# Substitutions in a minibinder against an AraC-type DNA-binding protein

The target was an AraC-type DNA-binding protein from Bacteroidota, possibly a single domain of it.

Target sequence: MFTDADLTLDKLAAAIGISKYHLSETLNCYACKTFYQFINELRIERAIQQIQFMCSKALPVNVLTLAFDCGFKAKSSFNQYFKKITGVTPTEYLRTFAGNMNAETI

Starting binder sequence: DEEDDETDRLIDSEEYFEVAMRLLEILLKAYKKPKSNKKSSKKTLDHLKKLALAAVKVLEDEAKNNPELEKRLEKLKKEVEKAFKED

Predicted structure:
């Protein structure tokens, strides 16, 4: 059951000199976040920047590719965290760039 | 434009620095909570202080020979030192 986030938690906890369970407990207590949420928020912030960058250059955005490039193993979890942070799914967010000004259909 | 690669990646040293920076910010904010919040937390404050200082050391090691990261860290270190030397 190895995840990128779990290995990072081990590394950081070892460097600080506490167990990974103490580090996770500290994040829960003071930030109301699991370490997974902590990492996933960072990765969603990067996804947003990547979308904005690609849209500014008129480059196509493939949501599945973006999710995996940001470290998510499943599109569904990427969509959930993206929506949690932005209020909309990645697909809805992309529509905002593509056609929120004078979109013609329906 | 390329086939996606599903390989899990360890967080690289740049991401690791960002994670450690955010951890330090969380610890600092927890330490700076309003003190009117019952003083039963001396042990907790000592623990938070030790964790924050350990995180600073991790960040110093990661920022070594990188002036941009050193600048970002120095700004936060000043806030940490100020918070820990409060009257």
């Amino acid at each position: 059951m190895f995840t990128d986030a779990d290995l990072t938690l081990d590394k950081l906890a070892a460097a600080i000199g506490i167990s990974k369970y103490h580090l996770s407990e500290t994040l829960n207590c003071y930030a109301c976040k699991t370490f997974y949420q902590f990492i996933n928020e960072l990765r969603i912030e990067r996804a947003i920047q990547q979308i904005q960058f690609m849209c500014s250059k008129a480059l196509p955005v493939n949501v599945l590719t973006l999710a995996f490039d940001c470290g998510f193993k499943a599109k569904s979890s990427f969509n959930q965290y993206f929506k949690k942070i932005t209020g909309v799914t990645p697909t809805e967010y992309l529509r905002t760039f593509a056609g929120n000004m004078n979109a013609e259909t329906i | 434009d390329e086939e996606d690669d599903e390989t899990d990646r360890l967080i690289d040293s740049e991401e690791y620095f960002e994670v450690a920076m955010r951890l330090l910010e969380i610890l600092l904010k927890a330490y700076k909570k309003p003190k009117s919040n019952k003083k039963s937390s001396k042990k907790t404050l000592d623990h938070l202080k030790k964790l924050a200082l350990a995180a600073v050391k991790v960040l110093e090691d990661e920022a070594k020979n990188n002036p941009e990261l050193e600048k970002r860290l120095e700004k936060l270190k000043k806030e940490v030192e100020k918070a820990f030397k409060e009257d």

All structures and binding outcomes here were computed, and none was measured.

## Trial 1

With p.Ile26Tyr and p.Leu48Phe, the binder ranked lower than the starting design, which remained the running best. Binder Ile26 had packed against target Tyr30, Ala31 and Phe38, and binder Leu48 against the same tyrosine. The variant could not be placed reliably. Added bulk may have crowded this patch, but neither substitution was tested alone.

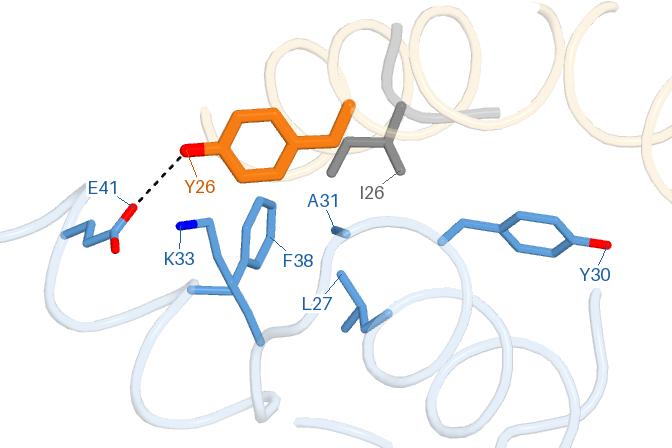
The binder's p.Ile26Tyr near target Tyr30, Ala31 and Phe38, with the old side chain gray, the new one orange and target residues blue. Here and below, any dashes link polar atoms that lie close in one sampled model; the discussion ignores those that don't recur across predictions.

## Trial 2

Together, p.Tyr16Leu and p.Arg22Ala were predicted to be neutral, and the running best stood. In the binder's first helix, Leu16 kept the tyrosine's contact with target Leu12 but not Lys11. Ala22 still met target Phe38 and Leu42, without arginine's salt bridge to Glu45. The binder shifted: its Ile11 reached target Phe35, its Glu15 lost target Arg46, and its Glu18 left target Leu42.

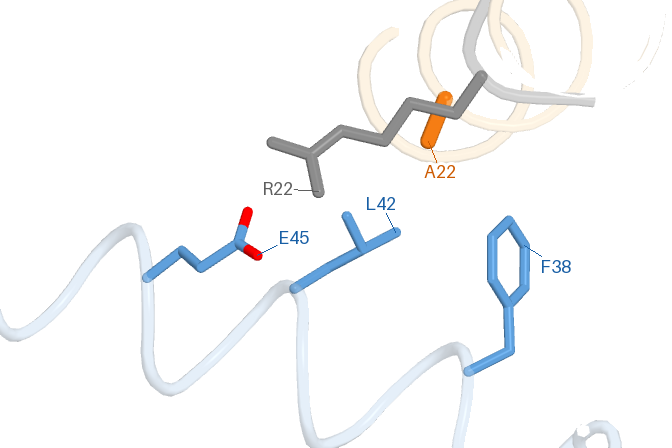
The binder's p.Arg22Ala beside target Phe38, Leu42 and Glu45.

## Trial 3

The substitution p.Ala30Arg was predicted to be deleterious and was dropped. Binder Ala30, in the first helix, had rested against target Tyr30, and arginine left the binding position uncertain. A long, charged side chain probably fitted poorly where a methyl group had sat.

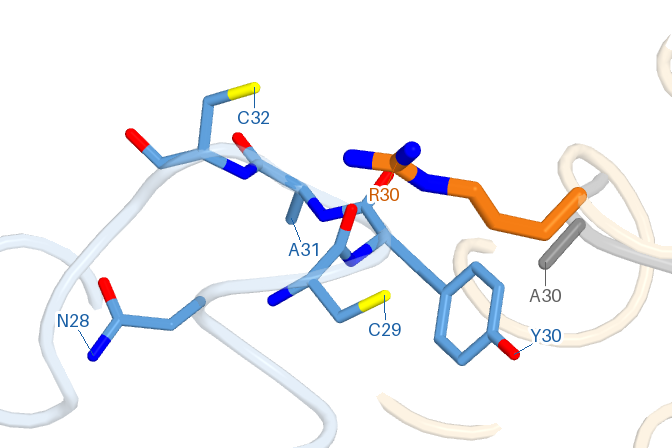
The binder's p.Ala30Arg near target Cys29, Tyr30 and Ala31, with the variant overlaid on the earlier design's pose.

## Trial 4

Predicted affinity increased with p.Leu23Phe, which became the running best. Leucine at this first-helix position had touched target Leu12 and Leu23. Phenylalanine kept both and also reached target Ile16, Thr26 and Leu27, suggesting that the ring filled a largely hydrophobic hollow more completely.

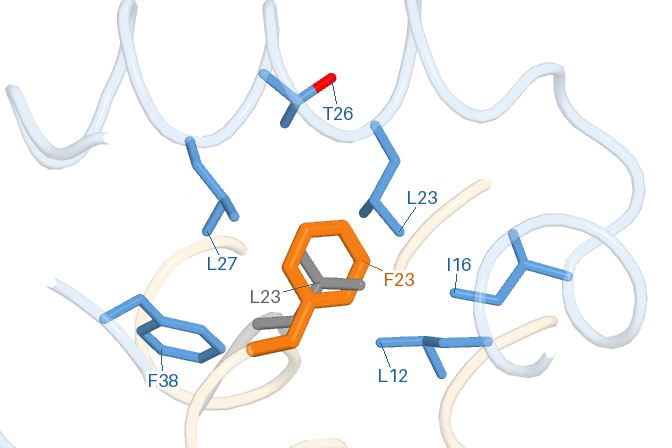
The binder's p.Leu23Phe among target Leu12, Ile16, Leu23, Thr26, Leu27 and Phe38.

## Trial 5

The pair p.Asp8Ala and p.Arg22Ala ranked higher and was carried forward. Binder Asp8, in the N-terminal loop, gave up a salt bridge to target Arg43, and its replacement only grazed target Phe2, Asp4 and Leu7. Binder Ala22 lost the bridge to target Glu45 but packed against Leu42 as well as Phe38. As the binder shifted, its Glu15 reached target Arg43. Closer packing may have outweighed the lost ion pairs, though the credit could not be divided.

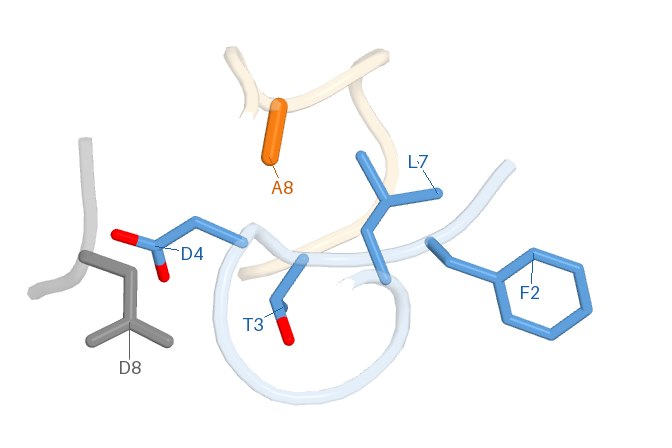
The binder's p.Asp8Ala near target Phe2, Thr3, Asp4 and Leu7, with the old binder overlaid on the new pose.

## Trial 6

On its own, p.Tyr16Leu was predicted to destabilize the complex, so tyrosine stayed. Leucine again held target Leu12 but missed Lys11. Binder Glu15 also lost target Arg43 and Arg46, and binder Val19 left target Phe35. The ring may have steadied this part of the helix by lying along the lysine's hydrocarbon stem. In trial 2, p.Arg22Ala could have masked that cost.

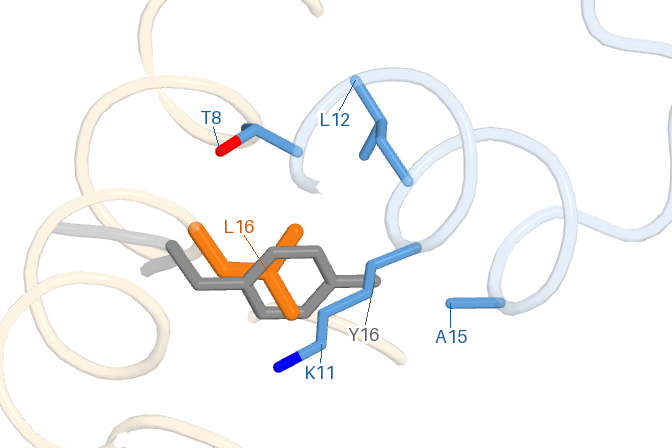
The binder's p.Tyr16Leu beside target Thr8, Lys11, Leu12 and Ala15.

## Trial 7

The binder was predicted to bind worse with p.Ala8Ser, which was not kept. Of alanine's light contacts with target Phe2, Asp4 and Leu7, serine retained only Asp4, and binder Glu15 no longer packed against target Arg43. A polar hydroxyl may have suited this partly nonpolar edge less well.

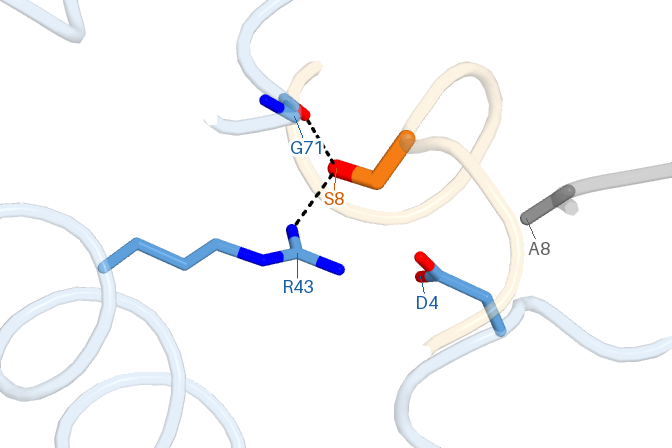
The binder's p.Ala8Ser with target Asp4, Arg43 and Gly71, the old binder overlaid on the new pose.

## Trial 8

Combining p.Lys33Arg and p.Ala54Lys decreased predicted affinity, leaving the running best unchanged. Binder loop residue 33 had lacked a steady partner, and as arginine it met target Tyr30. Binder Lys54, in the second helix, touched target Ile16 as alanine had. However, the binder moved and its Glu15 lost the salt bridge to target Arg46.

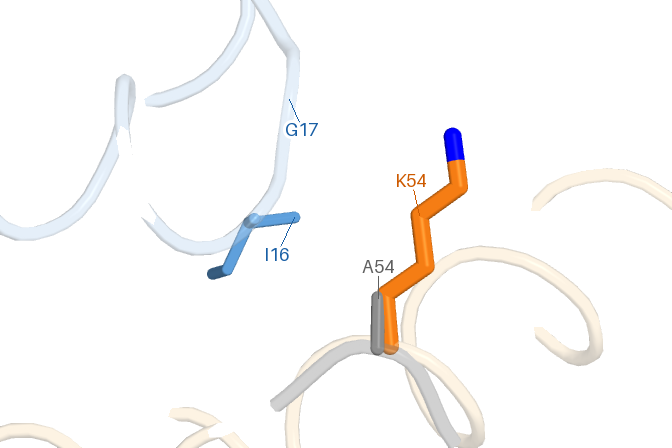
The binder's p.Ala54Lys beside target Ile16 and Gly17.

## Trial 9

The ranking was essentially unchanged by p.Glu6Lys, which was not adopted. Neither side chain at this binder loop position engaged the target consistently, which may explain why reversing the charge mattered little. Binder Ile11 lost its contact with target Thr8 at no evident cost.

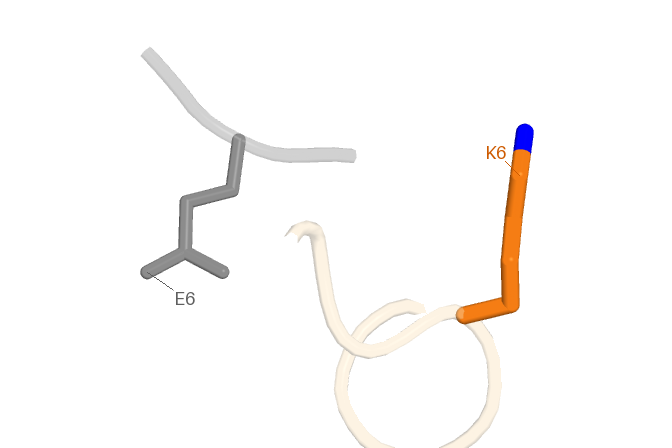
The binder's p.Glu6Lys, with the old binder overlaid on the new pose and no target residue close enough to draw.

## Trial 10

Jointly, p.Glu18Asp and p.Ile26Val were predicted to stabilize the complex, giving a new running best. Both shortened first-helix side chains. Binder Glu18 had brushed target Leu42, and aspartate also brushed Arg46. Binder Val26 kept target Tyr30 and Ala31 while exchanging Phe38 for Leu27. Valine may have let the helix settle more snugly, but its effect was not isolated.

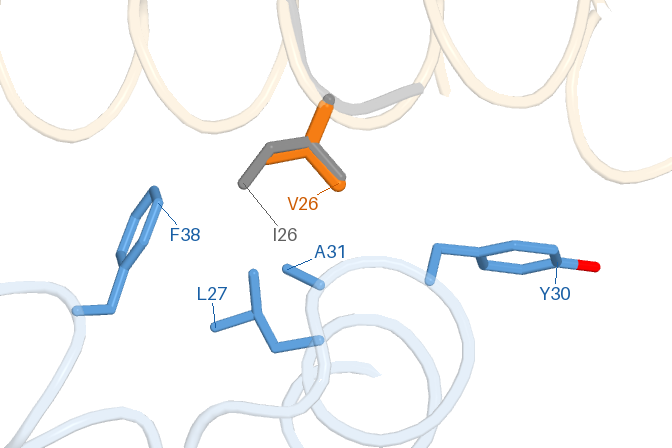
The binder's p.Ile26Val among target Leu27, Tyr30, Ala31 and Phe38.

## Trial 11

A variant carrying p.Thr44Lys and p.Ala54Lys ranked lower and was set aside. In the binder's second helix, Lys44 packed against target Tyr30, which threonine had only skimmed, and Lys54 preserved the contact with target Ile16. These contacts did not explain the decline, although trial 8 had also included Lys54.

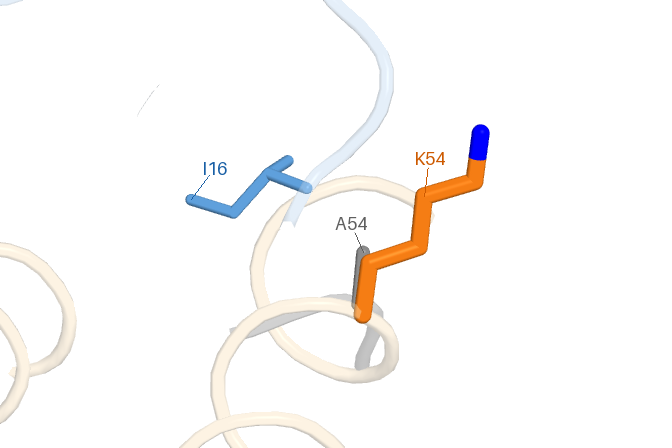
The binder's p.Ala54Lys next to target Ile16.

## Trial 12

Predicted affinity fell with p.Glu6Val and p.Tyr31Phe, and neither was retained. Binder Glu6 by then touched target Met1, a contact valine lost. Binder residue 31, in the first helix, had no lasting target contact in either form. Binder Asp12 gained a salt bridge to target Arg46, but binder Leu10 left target Lys11 and binder Ile11 left target Asp4. Looser loop packing may have contributed.

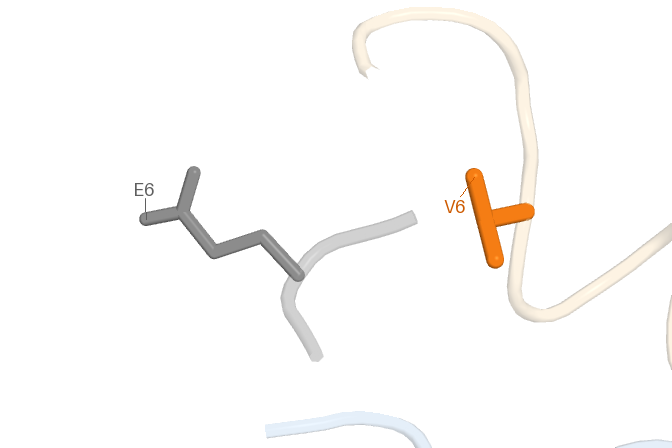
The binder's p.Glu6Val, with the old binder overlaid on the new pose and no target residue within drawing range.

## Trial 13

Tested alone, p.Ala54Lys was predicted to be deleterious, and alanine stayed. Both side chains packed against target Ile16, so no lost contact accounted for the result. Placing a long, charged residue against a hydrophobic one plausibly carried a penalty, consistent with trials 8 and 11.

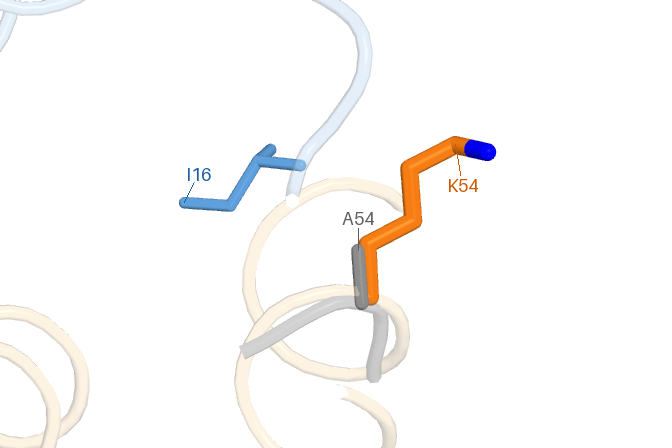
The binder's p.Ala54Lys alongside target Ile16.

## Trial 14

With p.Val26Met and p.His47Leu, the binder ranked far lower, and both were discarded. Binder Val26 had sat against target Leu27, Tyr30 and Ala31, while His47, in the binder's second helix, had packed against and hydrogen-bonded to target His22. No dependable binding position emerged. Methionine may have crowded its site, and leucine's side chain could not form that hydrogen bond. Either or both could have mattered.

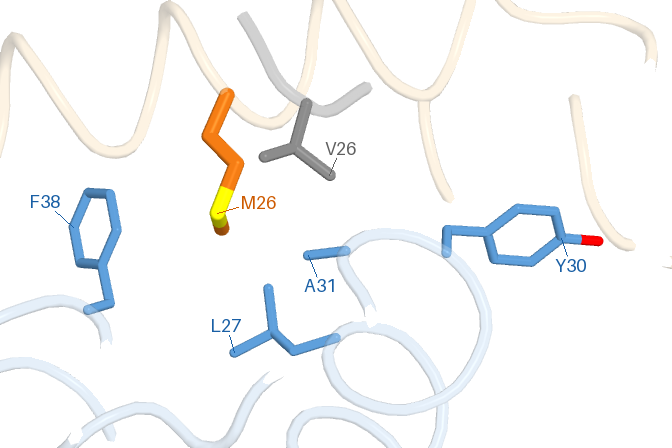
The binder's p.Val26Met near target Leu27, Tyr30, Ala31 and Phe38.

## Trial 15

The p.Glu2Pro variant was predicted to bind worse and was not carried forward. Binder position 2 had no steady target partner before or after, yet binder Leu10 lost target Leu7 and Lys11, and binder Val26 lost target Leu27. Proline's restricted backbone may have altered the loop indirectly.

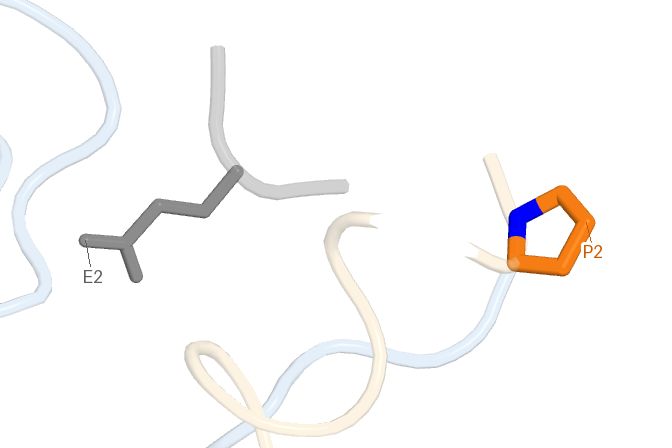
The binder's p.Glu2Pro, with the old binder overlaid on the new pose and no target residue near enough to show.

## Trial 16

Together, p.Leu10Gly and p.Val19Ile were predicted to destabilize the complex, so the running best held. Glycine removed the binder loop's packing from position 10 onto target Leu7 and Lys11. In the binder's first helix, Ile19 kept valine's contacts with target Phe35, Phe38 and Leu42 and added Ile39. Losing the loop anchor was a plausible cause, though crowding by isoleucine could not be excluded.

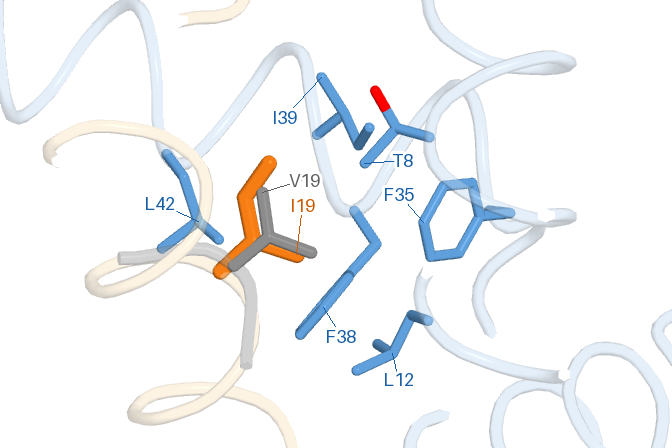
The binder's p.Val19Ile among target Phe35, Phe38, Ile39 and Leu42.

## The final design and the target's preferences

The best design came from trial 10 and carried p.Asp8Ala, p.Glu18Asp, p.Arg22Ala, p.Leu23Phe and p.Ile26Val. It ranked far higher than the starting design, and its interface was predicted with confidence.

Final binder sequence: DEEDDETARLIDSEEYFDVAMAFLEVLLKAYKKPKSNKKSSKKTLDHLKKLALAAVKVLEDEAKNNPELEKRLEKLKKEVEKAFKED

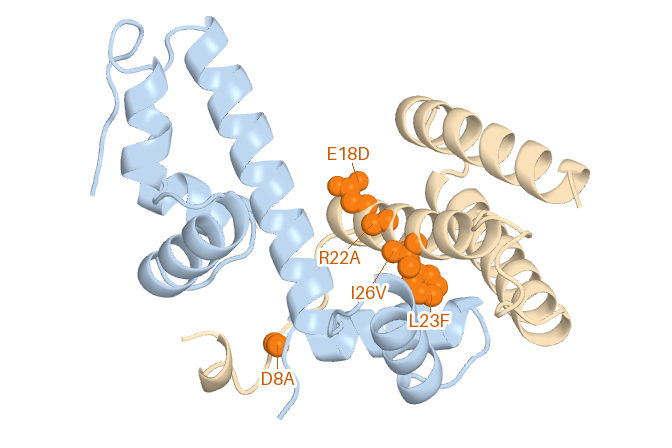
The whole final complex, with the target pale blue, the binder pale orange and side chains that differ from the start as orange spheres.

The predictions favored a hydrophobic face on the binder's first helix, with side chains sized to each site. Aromatic rings suited binder Phe23, among target Leu12, Ile16, Leu23, Thr26, Leu27 and Phe38, and binder Tyr16, against target Lys11 and Leu12. Compact residues lined the rest: binder Val19 and Ala22 by target Phe38 and Leu42, and binder Val26 and Ala30 by target Tyr30. Support for Ala22 and Val26 came only from paired substitutions.

On the binder's second helix, Leu48, Leu51, Ala54 and Val58 covered target Tyr30, Ile18, Ile16 and Ala15. The loop packed through binder Ala8, Leu10 and Ile11, with alanine favored over serine at position 8. The main polar links were binder Glu15 with target Arg43 and Arg46, and binder His47 with target His22, though neither was substituted alone.

The predictions argued against long, charged side chains at binder positions 30 and 54, against proline at position 2 and, less certainly, against extra bulk at position 26 or glycine at position 10. They favored preserving close nonpolar packing, even where salt bridges at the edge of the interface were given up.